Designing a minibinder against a PhoU domain

The starting design is a 74-residue minibinder that lays two helices across the helical face of its target, a PhoU domain-containing protein from Gammaproteobacteria.

Target sequence: MVEFRHLGDRVSRMVNTALDCFARYDANSALEVAHDDVIVDSEYGSAMRSLITYMMEDPRVISRVLNLLWALRALERIGDHAKNVAEHVVYLVKGMDIRHEDLADVADQLAGSDKHKS

Starting design: DDDDSKEQTEDLKDVLAILDKLEPKVKKIIKPIKSDDKHGEGGKILDPLLFLLIFAKEFIKSALKDFEEEERDD

In silico complex, binder last:
């Protein structure tokens, strides 16, 4: 099942990239993960439609295909969580680079932070 | 026909091997975070990833078993 293989390969790349981002606090690759997640949604939809069509054409395969449907859903969720990990790294890095933010962003930060400075 | 079935199981086996390689990578990152607990949220973001990898592997294994049983029946 080519769609299943393509999804697996893409999700693997997303997880590896997200873990590298997390381990190194490297936000640069986070955009790659976000782009891949958009493609995961499309590939998941295509694979799901193919399996649904297969079951509609021959309902006797439904029990056999159910495990594939759950596996597809799990792969899609793995991609989504890889994106969440990459986004988390972006927030962590942005917090560490707060002293180099734009004036508008600094103003927002000062409004929240100055309330607690003494 | 039979070739198509073998290609389907080969693709499933390839994905299973990929997930088998990813699981220990995730575990290695989770272990230091849980023992340190500095961020408090790190385990919450990574634990679901590990569980989903395990679930995906188990469903793929079950699918492979179902396809192999069909081949023997025929």
């Amino acid at each position: 099942m080519v769609e299943f293989r393509h999804l697996g390969d893409r999700v693997s790349r997303m997880v590896n990239t997200a873990l590298d981002c997390f381990a190194r606090y490297d936000a640069n690759s986070a955009l790659e993960v976000a782009h891949d997640d958009v493609i995961v949604d499309s590939e998941y939809g295509s694979a799901m439609r193919s399996l649904i069509t297969y079951m509609m054409e021959d309902p006797r395969v439904i029990s056999r295909v159910l495990n594939l449907l759950w596996a597809l859903r799990a792969l899609e969720r793995i991609g989504d969580h890889a994106k969440n990990v990459a986004e988390h790294v972006v927030y962590l890095v942005k917090g560490m680079d707060i002293r180099h933010e734009d004036l508008a962003d600094v103003a927002d930060q000062l409004a929240g932070s100055d309330k607690h400075k003494s | 026909d039979d070739d198509d079935s073998k290609e389907q199981t080969e693709d499933l086996k390839d994905v299973l091997a990929i997930l088998d390689k990813l699981e220990p990578k995730v575990k290695k990152i989770i272990k230091p975070i849980k023992s340190d607990d500095k961020h408090g949220e790190g385990g919450k973001i990574l634990d679901p990833l590990l569980f989903l990898l395990i679930f995906a592997k188990e469903f793929i294994k079950s699918a492979l078993k179902d396809f192999e049983e069909e081949e023997r029946d025929d």

Helix 1 of the binder runs from the target's M1 to its F22, and helix 2 returns past the target's V85, I78 and R64. Most contacts are hydrophobic, with salt bridges to the target's R5 and R64. All structures here are computed, and every statement about binding is a prediction drawn from a modeled interface score.

Each mutant is compared with the parent, the best design so far. Residues belong to the binder unless assigned to the target.

1. K25N, L53F and I60Q together make predicted affinity fall sharply. In the parent, K25 hydrogen-bonds to target N16, while L53 and I60 rest on target I78 and F4. The mutant has no reliable modeled placement, so its contacts cannot be read. Crowding at 53 or a polar group beside a hydrophobic ring could be responsible.

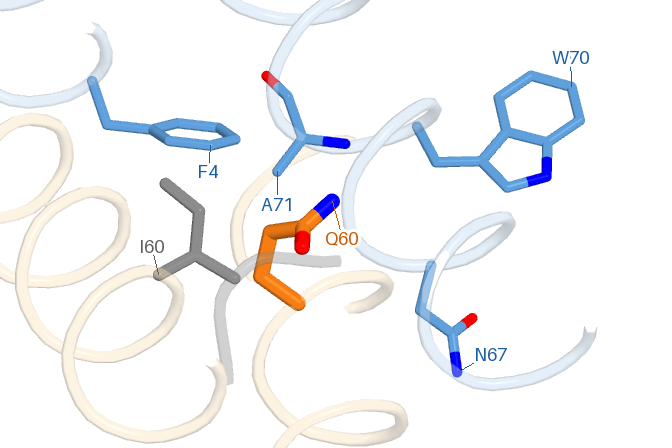
I60Q near target F4, N67, W70 and A71, with the old side chain gray, the new one orange and target residues blue. Each close-up shows one of several predicted models, with close polar atoms joined by dashes; some don't hold up in repeat predictions, and the text doesn't count them.

2. With V15L, L53V and A63W, predicted affinity drops steeply. Position 15 leaves target F4 and G8 for L75, position 63 moves from target L68 to N67, and V53 still meets target I78. D11 loses its hydrogen bonds to the backbone of target M1 and V2, suggesting that the larger side chains displace this end of the binder.

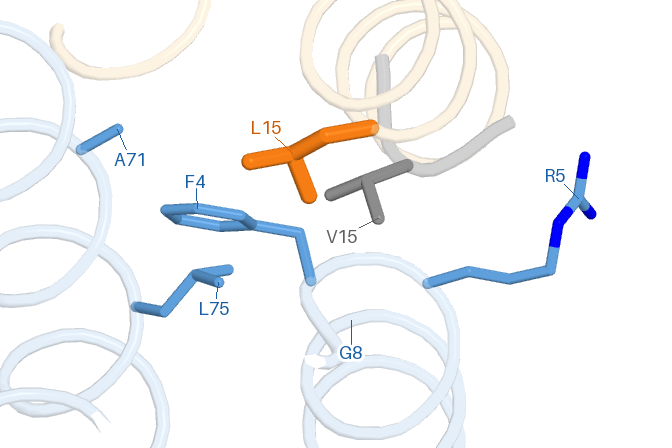
V15L among target F4, R5, G8, A71 and L75.

3. The mutant carrying D14S, H39S and A56V is inferior by the computed score. Serine gives up the salt bridge from D14 to target R5, and loop position 39 stays clear of the target. V56 presses on target A71, A74 and L75, which alanine only grazes, but I18 and L19 each lose a contact. The extra bulk may prop the helices away.

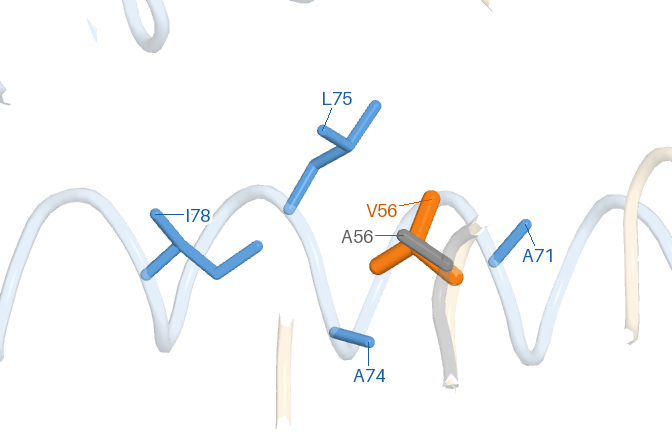
A56V facing target A71, A74, L75 and I78.

4. Predicted affinity falls with H39K, L49F and A63L. F49 trades target I78 for H81, A82 and V85, while K39 makes no lasting contact. Like the earlier tryptophan, L63 shifts from target L68 to N67, and D11 again loses its backbone hydrogen bonds. The repetition suggests that position 63 has little room.

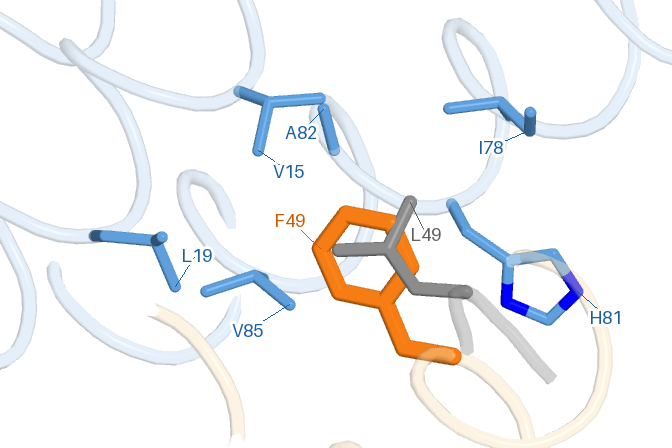
L49F with target V15, L19, I78, H81, A82 and V85.

5. E7Y, I33V and F67L leave predicted affinity about level. Position 7 only brushes target M1 in either form, V33 keeps hold of target F22, and position 67 slides from target L68 to R64. These sites lie at the ends of the interface, which may explain their tolerance.

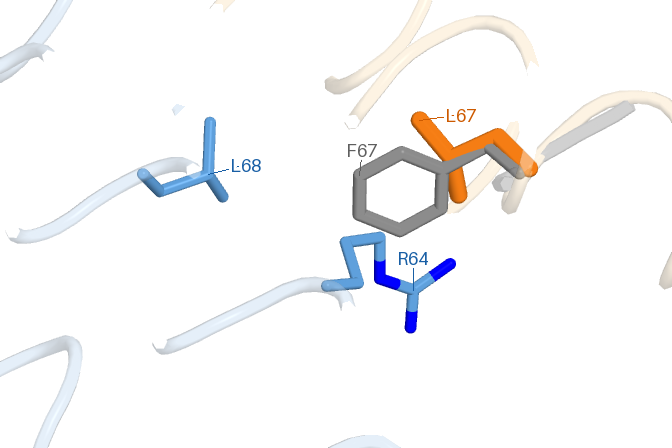
F67L beside target R64 and L68.

6. L53R, A63L and E70W give a mutant far inferior by the computed score. No dependable docked arrangement emerges. Arginine puts a charge where leucine meets target I78, position 63 grows beside target L68, and tryptophan cannot form E70's salt bridge to target R64. Any of these could contribute.

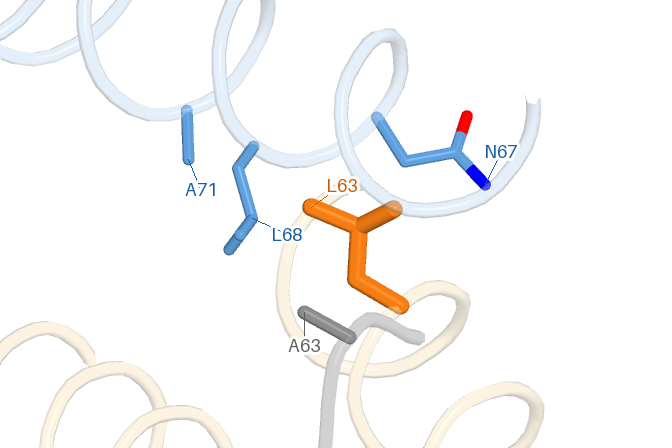
A63L near target N67, L68 and A71.

7. With K25R, P48T and D66E, predicted affinity rises. R25 keeps the hydrogen bond to target N16, and adds packing on target L19 and a salt bridge to target D20. E66, one carbon longer than aspartate, still bonds to target N67 and now also to target S63 and the backbone of target R64. T48 touches target H81 as proline does, and may suit the helix better. The credit cannot be divided, and all three pass into the new parent.

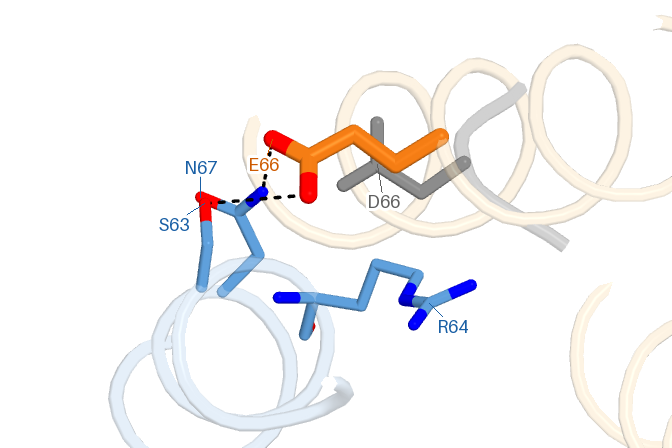
D66E alongside target S63, R64 and N67.

8. L22M, E41D and F67L make little difference to predicted affinity. Methionine covers target S12 and V15 just as leucine does, and either acid at 41 scarcely reaches target H88. Position 67 stays against target R64. The mutations largely preserve both chemistry and contacts.

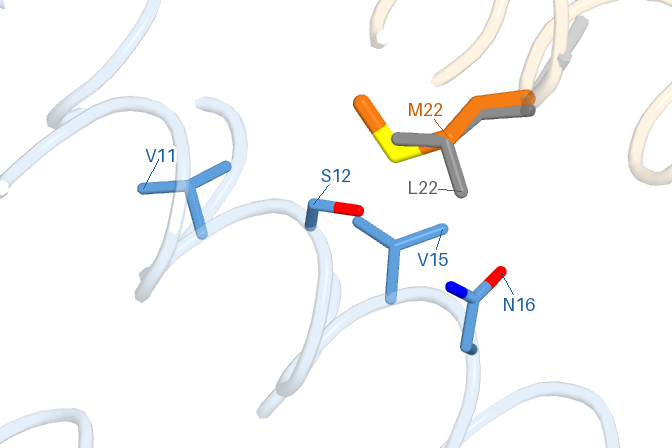
L22M next to target V11, S12, V15 and N16.

9. The combination D14Y, I18T and T48Y roughly ties the parent by the computed score. Y14 loses the salt bridge but lies against target R5 and hydrogen-bonds to target D9. The smaller T18 gives up most of its contact with target D9 and S12, and Y48 stays on target H81. Gains and losses may cancel.

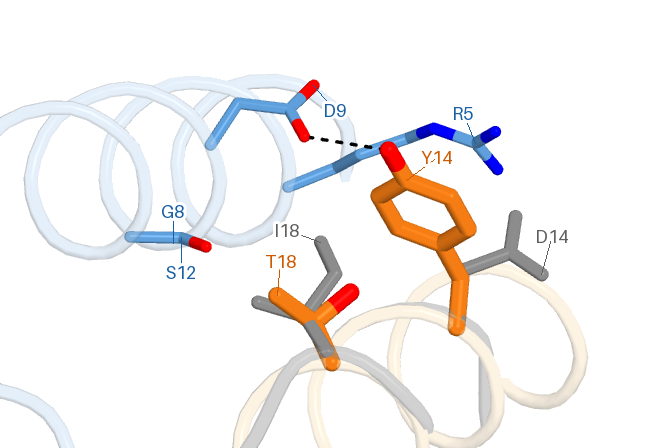
D14Y and I18T opposite target R5, G8, D9 and S12.

10. L22Q, L52I and F55L lower predicted affinity. Q22 hydrogen-bonds to target S12 but brings a polar amide against target V15. I52 retains target R77, I78 and H81, although its branching may fit differently, and L55 lets go of target A74. Farther along helix 2, F59, A63 and E66 each lose a contact, hinting at a shift in how it sits.

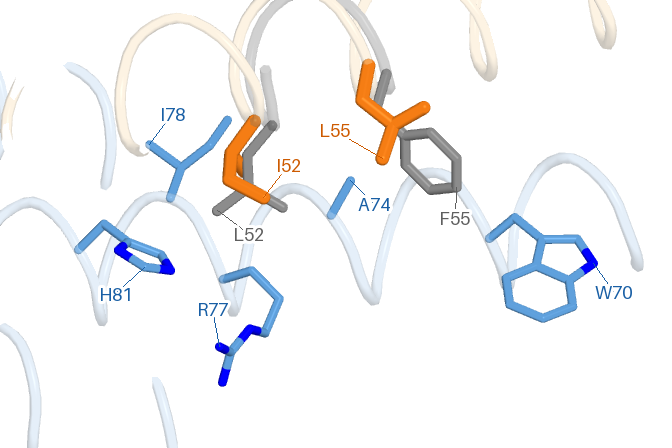
L52I and F55L with target W70, A74, R77, I78 and H81.

11. Predicted affinity holds about steady with I45M, F67W and E70V. M45 adds target H88 to its contacts with target N84 and V85, and W67 spreads from target R64 onto Y54 and L68. V70 loses the salt bridge to target R64. Either the wider packing compensates, or that bridge contributes little.

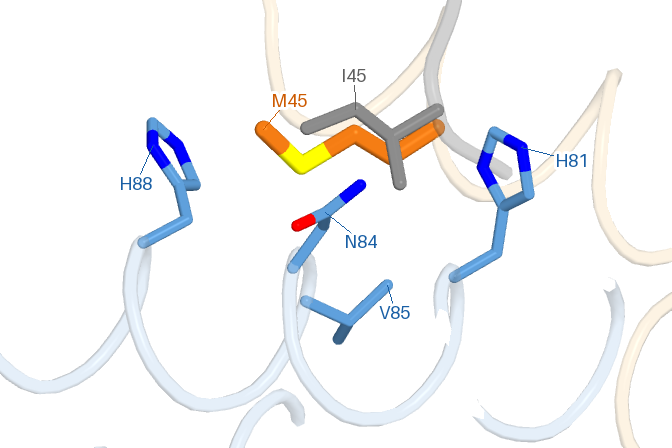
I45M beside target H81, N84, V85 and H88.

12. E41D, L49F and E66K bring a large fall in predicted affinity. D41 remains marginal, as in mutant 8. K66 loses all of glutamate's hydrogen bonds and sets a positive charge beside target R64. F49 extends to target A82 and V85, while V15, L19 and L22 on helix 1 each lose a contact. Charge repulsion and wedging by the ring are both plausible.

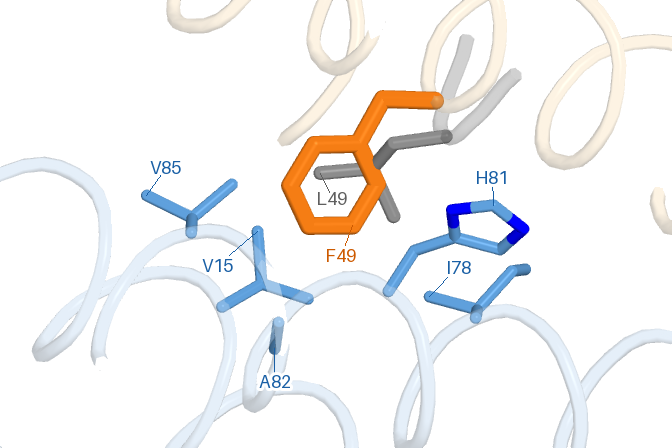
L49F among target V15, I78, H81, A82 and V85.

13. L12M, I29V and E66M yield a mutant comparable to the parent by the computed score. M12 keeps target F4 and L68, and V29 keeps target L19 and F22. M66 rests on target S63 and R64 without hydrogen bonds. Those bonds therefore look dispensable, which points to lysine's charge or to F49 in mutant 12.

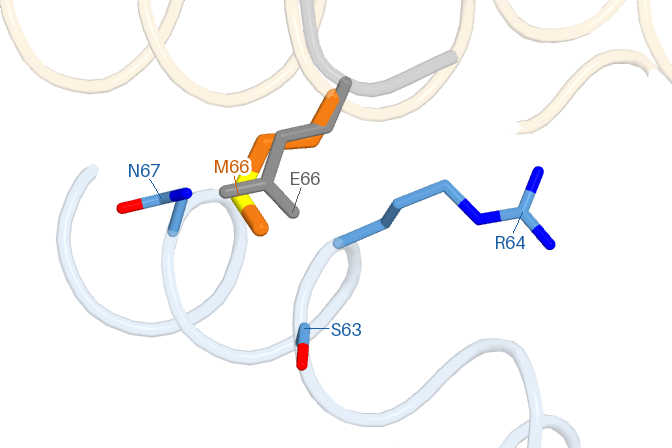
E66M near target S63, R64 and N67.

14. With R25K, L46Y and F59Y, predicted affinity declines. Lysine keeps the bond to target N16 but loses target L19 and the salt bridge to target D20. Y46 leaves target F22 and finds no stable partner, while Y59 retains target N67, W70 and A71. The losses at 25 and 46 are the visible suspects, though the added hydroxyl at 59 may also cost something.

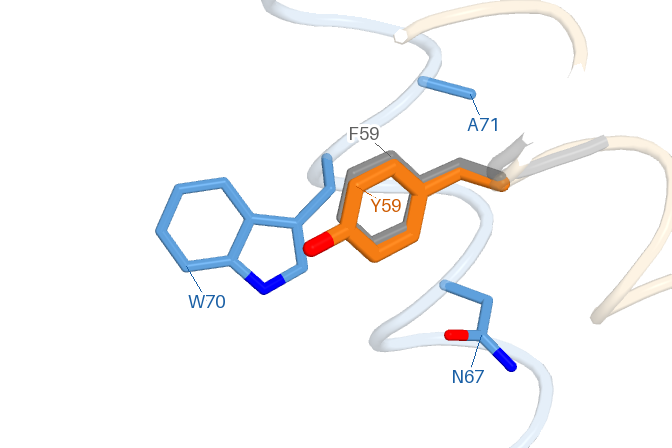
F59Y against target N67, W70 and A71.

15. I18L, S62K and F67E produce a mutant superior by the computed score. L18 keeps target D9 and S12, and the long K62 settles on target N67, which serine hardly reaches. E67 adds a salt bridge to target R64 where phenylalanine offers only packing, although E66 and E70 stop packing on that arginine. The charge pairing is a likely contributor but is not tested alone. All three mutations enter the new parent.

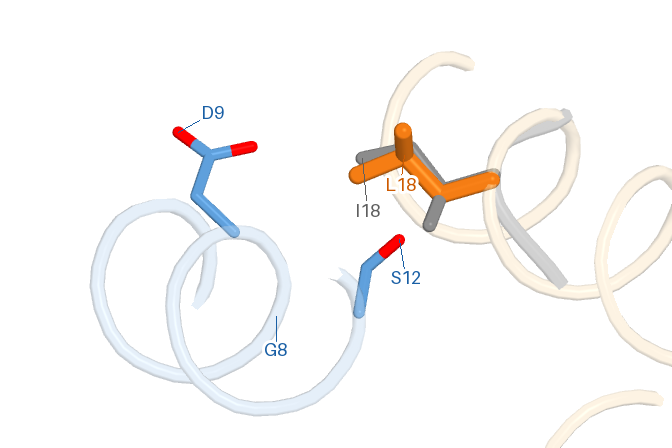
I18L beside target G8, D9 and S12.

16. L46I, F55L and K62R leave predicted affinity essentially unchanged. I46 loses its hold on target F22 and V85, L55 leaves target W70 and A74, and R62 takes over lysine's contact with target N67. The contacts do not explain why the lost packing costs so little. The result does suggest that F55L is not the main problem in mutant 10.

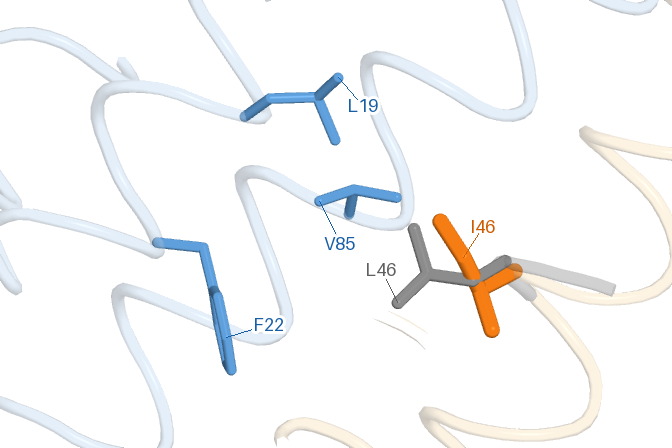
L46I near target L19, F22 and V85.

The best design is mutant 15, which carries I18L, K25R, P48T, S62K, D66E and F67E. Its modeled interface is confident, and its predicted affinity is far above that of the start.

Final design: DDDDSKEQTEDLKDVLALLDKLEPRVKKIIKPIKSDDKHGEGGKILDTLLFLLIFAKEFIKKALKEEEEEERDD

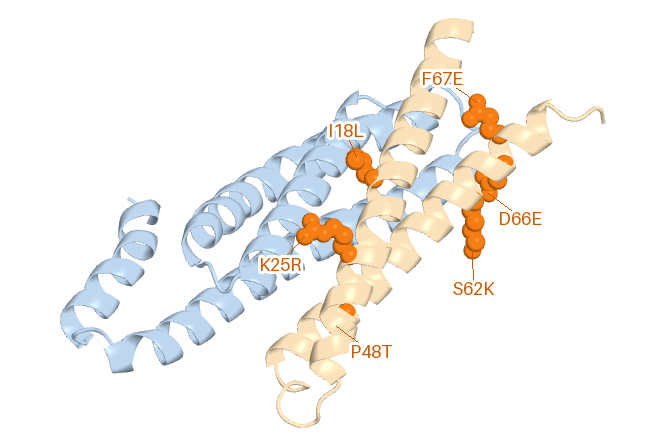
The final complex, with the target pale blue, the binder pale orange and the side chains that differ from the start as orange spheres.

For this target, the predictions favor a snug hydrophobic center bordered by complementary charges. L12, V15 and I60 cover target F4, while L22, V26 and I29 follow target V15, L19 and F22. L49, L52 and L53 gather around target I78, and F59 lies on target W70 and A71. Conservative hydrophobic swaps are tolerated at 12, 22, 29, 33 and 45.

At the rim, the favored design has acids at 11 and 14 for target R5, arginine at 25 for target N16 and D20, and a long basic side chain at 62 against target N67. Glutamates at 66 and 67 face target S63, R64 and N67, though methionine also serves at 66.

Because the mutations come in groups, the cautions are inferences. The predictions favor keeping leucine at 49 and 53 and alanine at 56 and 63, and avoiding polar groups at 22 and 60 or a positive charge at 66. Added contacts count for little when the bulk that makes them seems to loosen the rest of the interface.